User: The target is DNA-directed RNA polymerase subunit Rpo4 from Thermococci.

Target sequence: MIGRKKLEEHYITIAEAKELLERRHAEGLAENPEEPMFYEARVSLEHAERFAKLKPEQARELKEKLMGLFDWINERIAAKLVDILPEDYLDIRVIFAKEEYMPTPEEAEEIIKVS

Starting minibinder: DESERKFYSKNLEVLDDIENLAEEEAKEIPEDFKSLLKSSPFKKAFEKARGIIEKAMRNPEEADEDERERVENLIDNLKFEFIEARRAARRRRR

This is the structural model for those sequences.
């Protein structure tokens, strides 16, 4: 499944998803070494291994920090910010497309500094 | 019903915005960026998302909850792919 977040309707980051999938894999090996993980879960782990940019602890910490930065950054938005780690205002414009609030350039710079 | 049309119309606007941003970036980024977008998973995902959205807008009573979620996931994935492709293209300029 493209879009990763099917396994986590609770708005977790790719790094956090990787942690959960790695744990599921280890538990599966103990239970059924020949097939420790269903195909869809294995594909999701491979995706997370490619795209997770931070360690899960770092991702959790940054997500909480971003949620505290501005009222309009909820957990869903914060998770996207952590997954992408925006580098300039265009990245911010893309991330916030379709959102009800679009950060000003000054607000976007604060997000970029924290990232 | 109207909520359904608003949902799909807004997501179609996001696709148009991404397309416009890609054209703007193409003026400053070498042809490699346009080629990367055209020959990458991005192009396939973009065309799929647009097709689903356009079909839903033509037949709004046939769209279901699973399709709305699928569109949202496709759009999020397109945002991610666009940003990563742009970064890769800019690194090649160095």
């Amino acid at each position: 499944m493209i879009g990763r977040k099917k396994l986590e309707e609770h708005y977790i980051t790719i790094a956090e998803a990787k942690e959960l999938l790695e744990r599921r894999h280890a538990e599966g090996l103990a239970e059924n070494p020949e097939e420790p993980m269903f195909y869809e879960a294995r594909v999701s782990l491979e995706h997370a291994e490619r795209f997770a940019k931070l360690k899960p602890e770092q991702a959790r910490e940054l997500k909480e920090k971003l949620m505290g930065l501005f009222d309009w950054i909820n957990e869903r938005i914060a998770a996207k910010l952590v997954d992408i780690l925006p580098e300039d205002y265009l990245d911010i414009r893309v991330i916030f497309a379709k959102e009800e609030y679009m950060p000003t350039p000054e607000e976007a710079e604060e997000i970029i500094k924290v990232s | 019903d109207e909520s359904e049309r608003k949902f799909y119309s807004k997501n179609l606007e996001v696709l148009d915005d991404i397309e416009n941003l890609a054209e703007e970036e193409a003026k400053e980024i070498p042809e490699d960026f346009k080629s990367l977008l055209k020959s990458s998973p991005f192009k396939k995902a973009f065309e799929k998302a647009r097709g689903i959205i356009e079909k839903a807008m033509r037949n709004p009573e046939e769209a279901d909850e699973d399709e709305r979620e699928r569109v949202e996931n496709l759009i999020d994935n397109l945002k991610f792919e666009f940003i990563e492709a742009r970064r890769a293209a800019r690194r090649r300029r160095r």

Expert: All structures and binding changes here are a computational model's predictions, not measurements.

User: The first mutant is D17E+I83V. Binder D17, in helix 1, has no stable contact, while I83, in helix 4, rests against target I84, D91 and V94. Is predicted binding tighter or looser?

Expert: Tighter in the prediction, and this becomes the running best. E17 reaches target A97, and V83 keeps target I84 and D91. Binder L21 also gains target R93 and V94, and binder E24 pairs with that arginine. A smaller residue at 83 may let the helices settle closer, though neither substitution is tested alone.

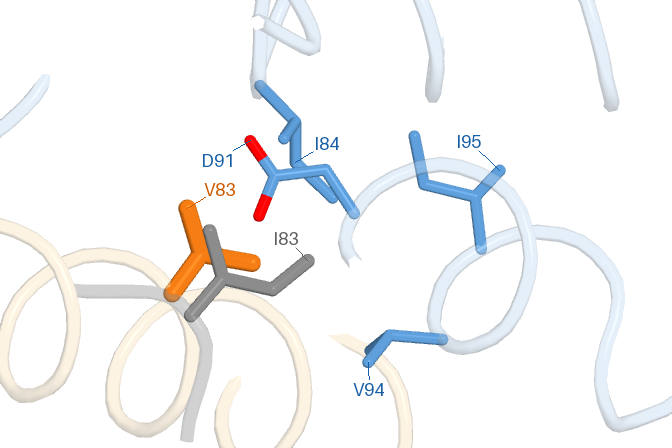
I83V beside target I84, D91 and V94, with the old side chain gray, the new one orange and target residues blue. These views use one predicted model apiece and draw its polar contacts as dashes; a bond that most other predictions lack is treated as absent in the text.

User: Does L21F+K79R+E81V+R87D damage the interface? Binder L21 touches target R93 and V94, K79 meets target V94 and I95 near K80, and E81 pairs with target R50. R87 bridges to target E87 and D91 and hydrogen-bonds to the backbone of target I84 and L85.

Expert: Yes, predicted binding suffers badly, and no reliable bound arrangement emerges. Aspartate at 87 would face two acids, and valine at 81 cannot form a salt bridge, so either could contribute.

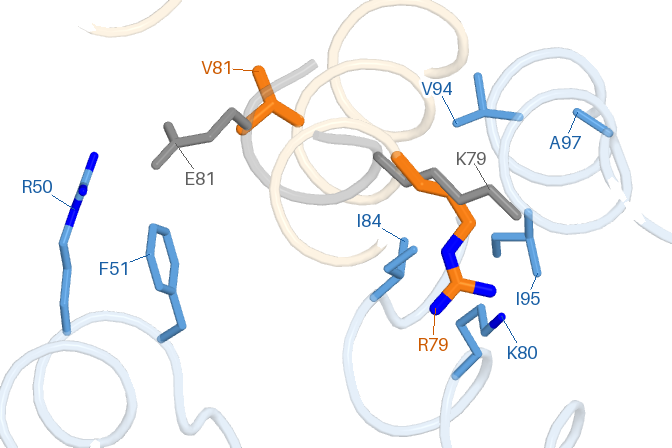
K79R and E81V, overlaid on the earlier design's pose, near target R50, K80, V94 and I95.

User: Up, down or flat after F7K+E24L+E72A+R86K? Binder F7 grazes target K98, E24 pairs with target R93, E72 with target K98, and R86 with target D88 and D91.

Expert: Down, in the prediction. K7, L24 and A72 make no lasting contacts. K86 keeps both salt bridges, and binder R90 gains one to target D88, so the lost charge pairs at 24 and 72 seem the likelier cost.

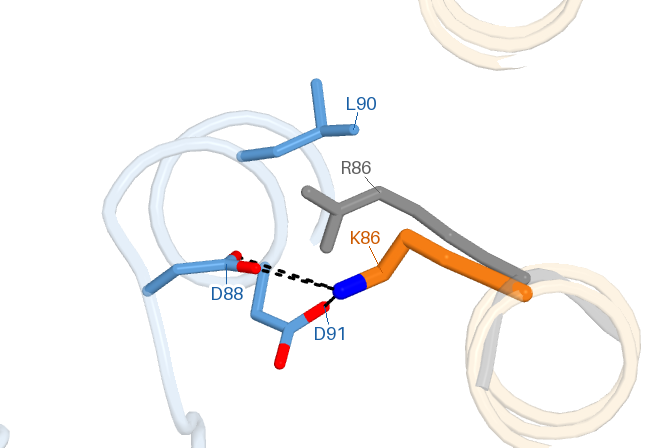
R86K with target D88, L90 and D91.

User: What affinity change is expected for N77L+R87Y? Binder N77 brushes target H47, and R87 holds its two acids and the target backbone.

Expert: A large predicted decrease. L77 finds target F51, but Y87 merely leans on target E87. A neutral ring cannot replace arginine's salt bridges, and the backbone hydrogen bonds vanish too, which probably outweighs the new hydrophobic contact.

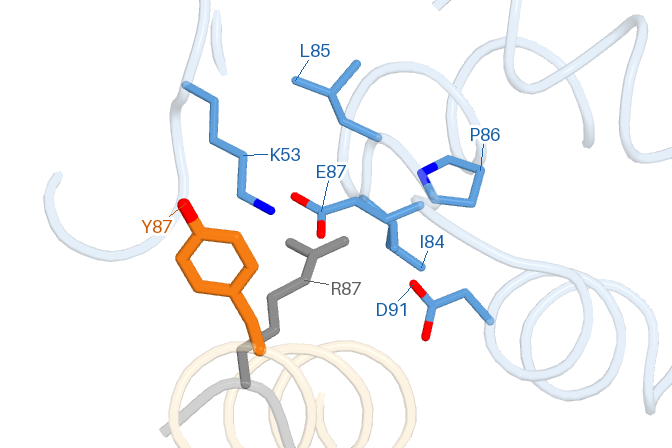
R87Y near target I84, L85, E87 and D91.

User: Does E84Y+R87L favour predicted binding or disfavour it? Binder E84 pairs with target K53, and R87 with target E87 and D91.

Expert: It strongly disfavours predicted binding, leaving the binder without a dependable placement. Both substitutions remove charges that complement the target, and leucine offers no hydrogen-bonding side chain to the backbone there.

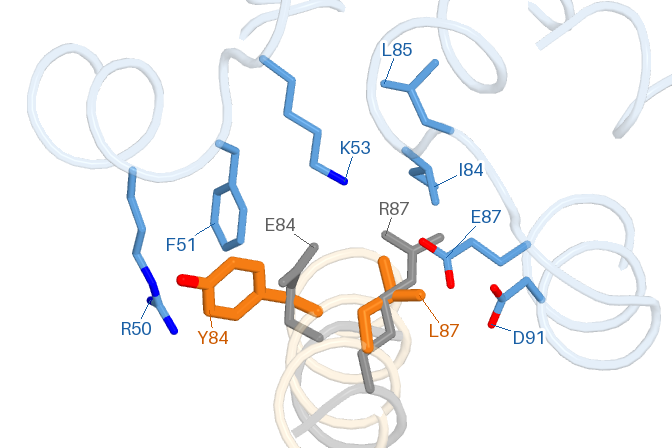
R87L and E84Y near target K53, E87 and D91.

User: Report the expected outcome of E17I+P41A+F80H+V83L. Binder E17 touches target A97, and P41 in helix 3 skims target R50. F80 sits among target I14, F51, D83 and I84, and V83 against target I84 and D91.

Expert: Likely much impaired, with no trustworthy complex predicted. Histidine brings polarity into a largely hydrophobic patch, and leucine may fit poorly at 83, but the four effects cannot be separated.

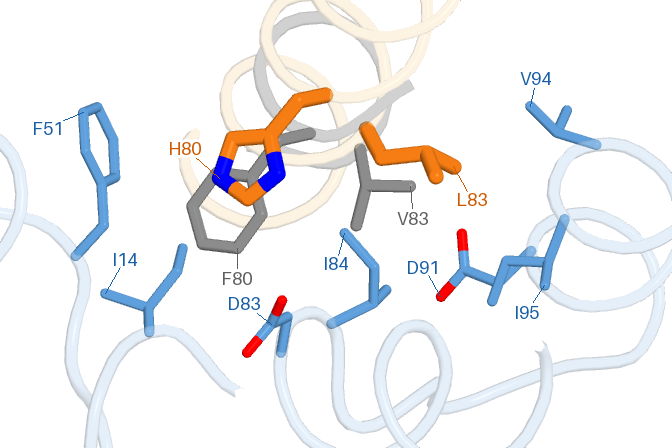
F80H and V83L among target I14, F51, I84 and D91.

User: Is F33A+K55A+F82A+R86K predicted to bind more tightly or more loosely than the running best? Binder F33 and K55 have no regular target partners, F82 covers target L90 and V94, and R86 pairs with target D88 and D91.

Expert: More loosely, the model predicts. A82 scarcely reaches target V94, and binder K10 loses target K98. K86 retains its salt bridges, and binder R90 adds one to target D88. Lost hydrophobic contact could matter, as could an effect of F33A on the binder's own fold.

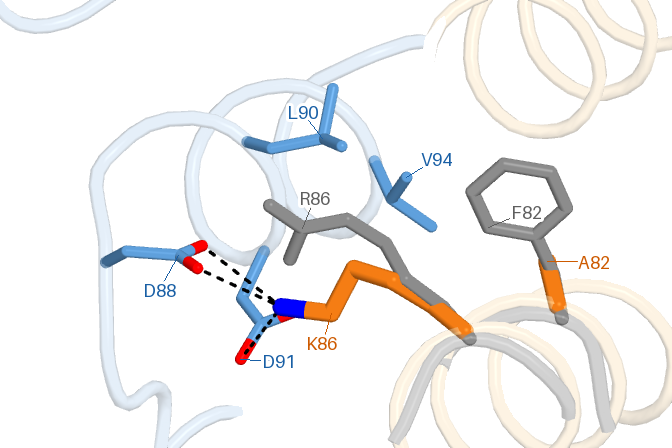
R86K and F82A beside target D88, L90, D91 and V94.

User: Does N11T+E72N+F82L+E84A harm the interface? Binder N11 lightly contacts target K98, E72 pairs with that lysine, F82 touches target L90 and V94, and E84 pairs with target K53.

Expert: Yes, modelled binding suffers. T11 and A84 lack stable contacts, N72 offers target K98 a hydrogen bond in place of a salt bridge, and L82 keeps only target V94. Binder K10 also leaves target K98. Several modest losses probably add up.

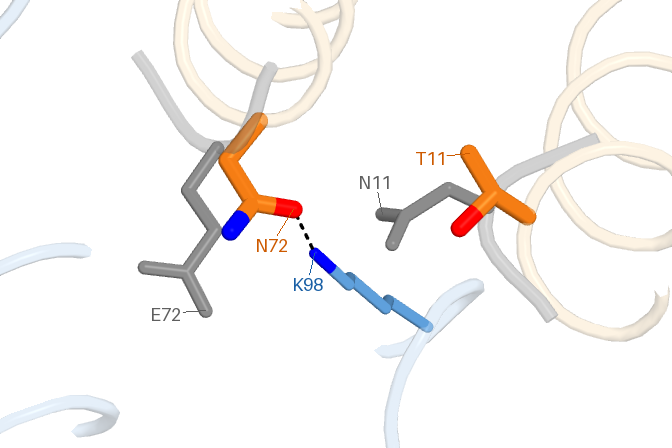
E72N and N11T near target K98.

User: Up, down or flat after F80L? The binder's phenylalanine lies against target I14, F51, D83 and I84.

Expert: Up, by prediction, so this is the new running best. L80 keeps target I14, F51 and D83, and binder E81 now touches target F51 too. This lone substitution shows that the modelled interface needs no aromatic ring here. Leucine may preserve the hydrophobic fit while letting its neighbour approach.

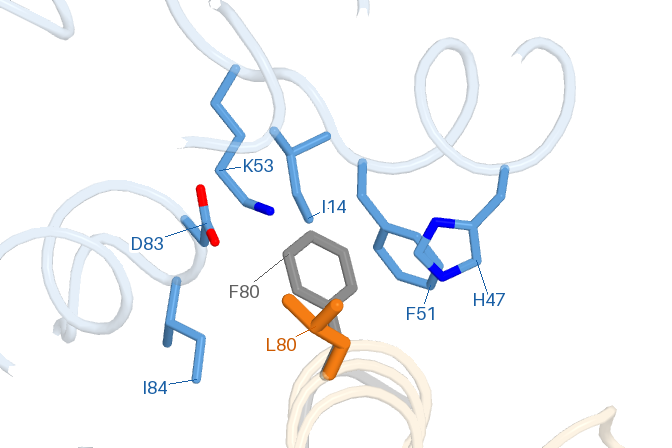
F80L with target I14, F51, D83 and I84.

User: What is the expected affinity change for K79Q+F82A+A85F+R86K? Binder K79 touches target V94 and I95 but lies near the like-charged target K80. F82 covers target L90 and V94, A85 has no consistent contact, and R86 pairs with target D88 and D91.

Expert: A predicted increase, and all four carry forward into the running best. Q79 hydrogen-bonds to target K80 and to the backbone of target V94 and I95. K86 keeps its bridges, while A82 and F85 offer little or no contact. Binder E17 and D76 take over the salt bridges to target R93 and K98 from E24 and E72, and binder I18 reaches target A97.

Since F82A and R86K also appear in a mutant predicted to be weaker, turning repulsion into a hydrogen bond at 79 is the most plausible explanation, though it is not isolated.

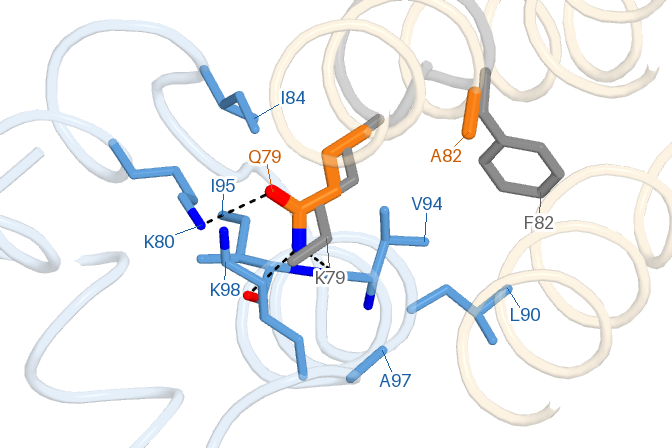
K79Q and F82A near target K80, L90, V94 and I95.

User: Does R68L favour or disfavour modelled binding? Binder R68, in helix 4, has no persistent target contact.

Expert: It disfavours binding in the model. L68 has no partner either, although binder I18 loses target A97. Direct contacts at 68 do not explain the result.

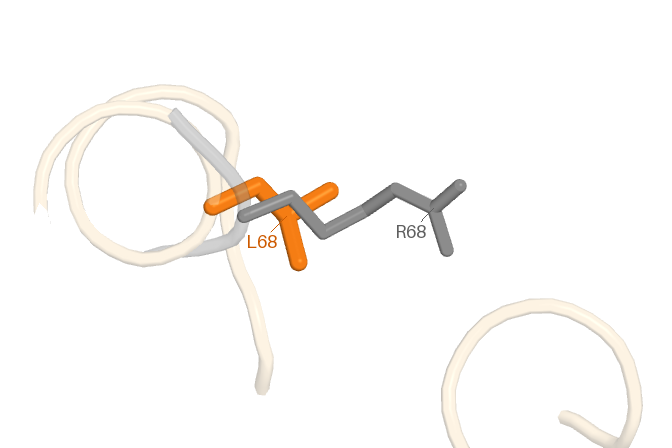
R68L, with no target residue close enough to draw.

User: Report the expected outcome of K10Y+N77F+E81F+R90Y. Binder K10 pairs with target E100, N77 hydrogen-bonds to target H47, E81 engages target R50 and F51, and R90 pairs with target D88.

Expert: Likely severely impaired, and the model cannot place the binder with confidence. Aromatic rings replace side chains that supply salt bridges and a hydrogen bond, so lost polar pairing and added bulk may both contribute.

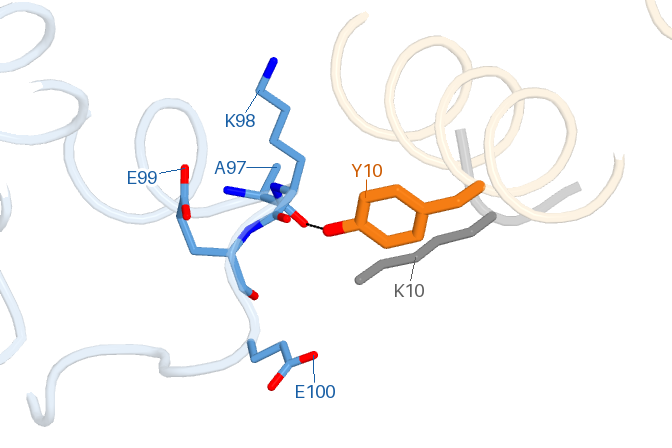
K10Y near target K98 and E100.

User: Is predicted binding tighter or looser with I75M+E81Y? Binder I75 just reaches target K98, while E81 pairs with target R50 and touches target F51.

Expert: Much looser, as predicted by the model. M75 remains marginal. Y81 hydrogen-bonds to target H47 and touches target F51, but the bridge to target R50 is gone. Binder E84 pairs with target K53, while helix 1 loses contacts with target R93 and A97. The tyrosine may shift the binder, and its new contacts apparently do not compensate.

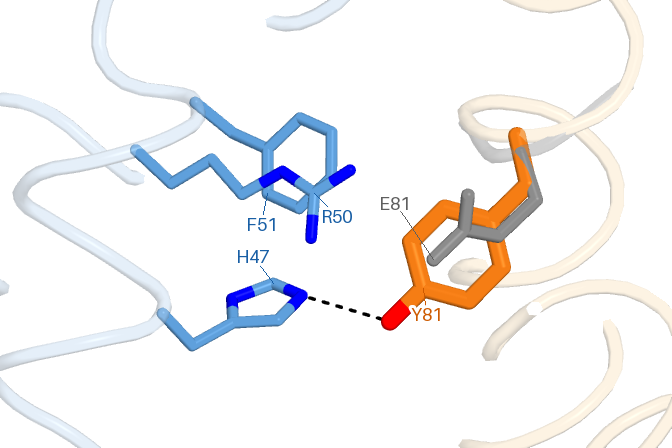
E81Y beside target H47, R50 and F51.

User: Does V14L+N73L+Q79L+R87F damage the interface? Binder V14 rests on target A97 and K98, and N73 has no fixed partner. Q79 hydrogen-bonds to target K80 and nearby backbone, and R87 bridges to target E87 and D91.

Expert: Yes, predicted binding falls sharply, with no convincing docked structure. Leucine and phenylalanine cannot supply the side-chain hydrogen bonds made at 79 and 87, which likely leaves polar target groups unpartnered.

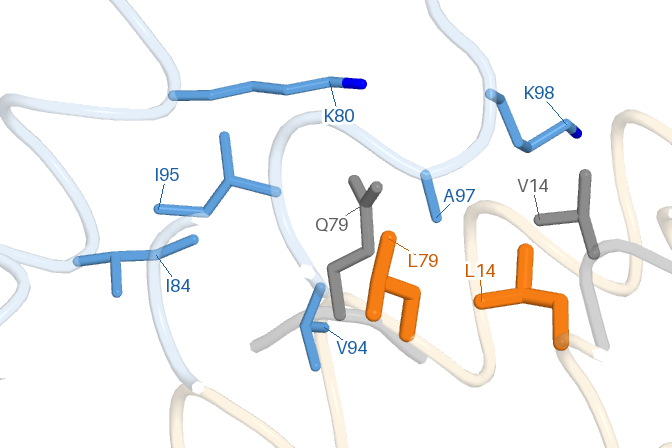
Q79L and V14L near target K80, V94, I95, A97 and K98.

User: Up, down or flat after K10E+E24S+Q79E+E81L? Binder K10 pairs with target E100, E24 grazes target L90, Q79 bonds to target K80 and the V94 and I95 backbone, and E81 pairs with target R50.

Expert: Far down in the prediction, and the binding geometry is uncertain. E10 would face another acid, and L81 cannot pair with arginine. E79 might attract target K80, but it lacks glutamine's ability to donate hydrogen bonds to backbone carbonyls.

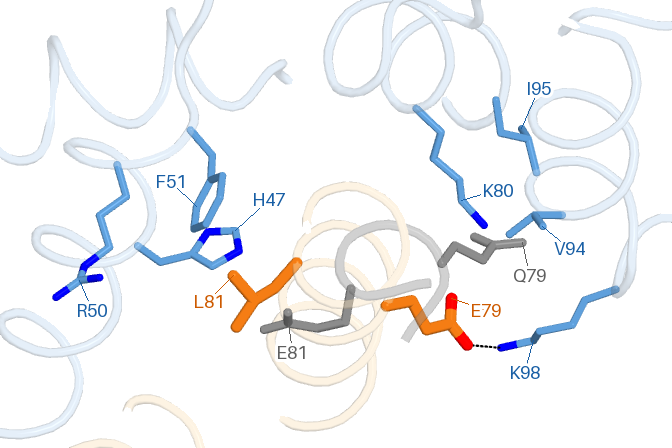
Q79E and E81L near target R50, K80, V94 and I95.

User: What affinity change is expected for D76W+V83H? Binder D76 bridges to target K80 and K98, and V83 nestles against target I84, D91 and V94.

Expert: A predicted decrease. W76 lies across target K80, D83 and I84, and H83 hydrogen-bonds to target D91 and the I84 backbone. Helix 1 contacts rearrange, and binder Q79 loses its hydrogen bond to target K80. The larger side chains find partners, but probably not enough to repay the lost salt bridges.

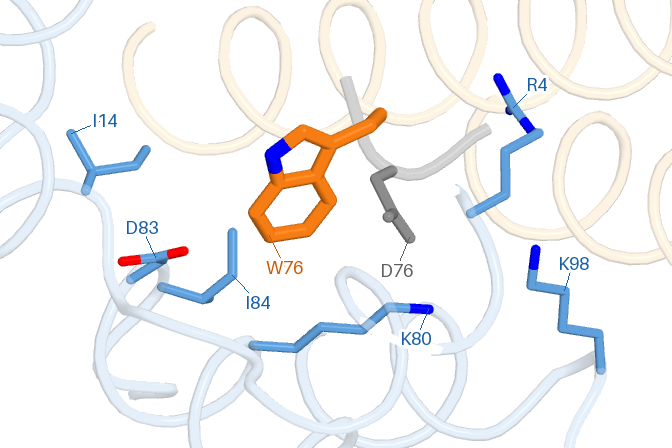
D76W near target K80, D83, I84 and K98.

User: Does L15A+E31P favour predicted binding or disfavour it? Neither binder L15, in helix 1, nor E31, in helix 2, steadily contacts the target.

Expert: Neither, it seems: predicted binding is about the same, and the running best stays. A15 and P31 also lack target contacts, which fits the neutral result.

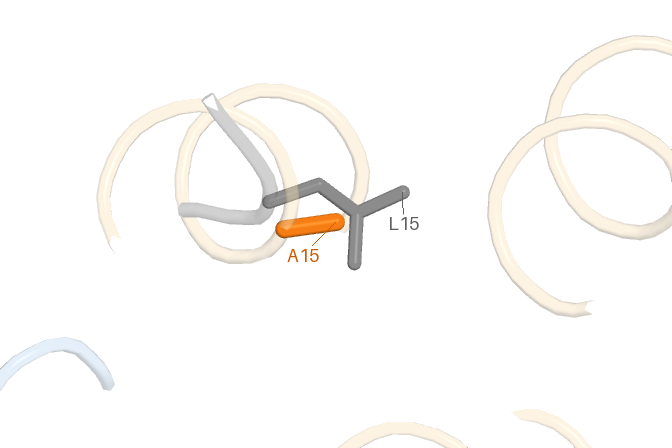
L15A, with no target residue near enough to show.

User: Which design is best overall, and what does this target want?

Expert: The best carries D17E+K79Q+F80L+F82A+I83V+A85F+R86K. It has a confidently modelled interface and is predicted to bind far better than the start.

Final sequence: DESERKFYSKNLEVLDEIENLAEEEAKEIPEDFKSLLKSSPFKKAFEKARGIIEKAMRNPEEADEDERERVENLIDNLQLEAVEFKRAARRRRR

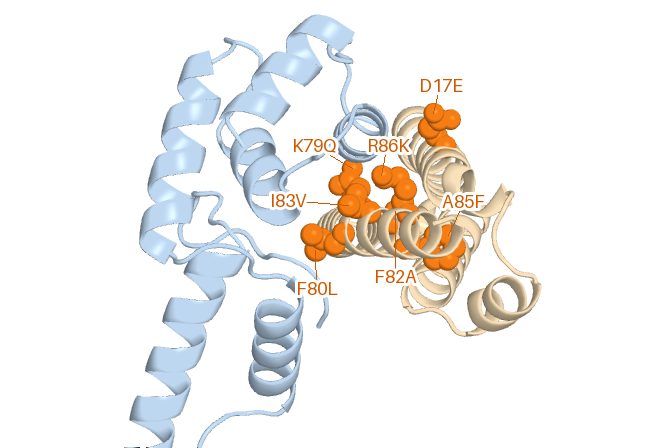
The final complex, with the target pale blue, the binder pale orange and side chains that differ from the start as orange spheres.

The predictions favour a helix 4 with compact hydrophobic residues flanked by matched polar ones. Binder L80 suits target I14 and F51, and V83 suits target I84 and V94. Neutral Q79 can hydrogen-bond to both target K80 and the nearby backbone, while N77 bonds to target H47.

Positive binder residues at 86, 87 and 90 complement target E87, D88 and D91. Acids at binder 76 and 81 meet target K80, K98 and R50. Helix 1 adds hydrophobic V14, I18 and L21 along target R93 to K98, with K10 and E17 pairing with target E100 and R93.

Above all, the predictions favour keeping binder R87 and E81: every mutant replacing either fares far worse, although always with other substitutions present. They argue against trading paired polar residues for hydrophobic bulk, enlarging position 83, or placing like charges face to face.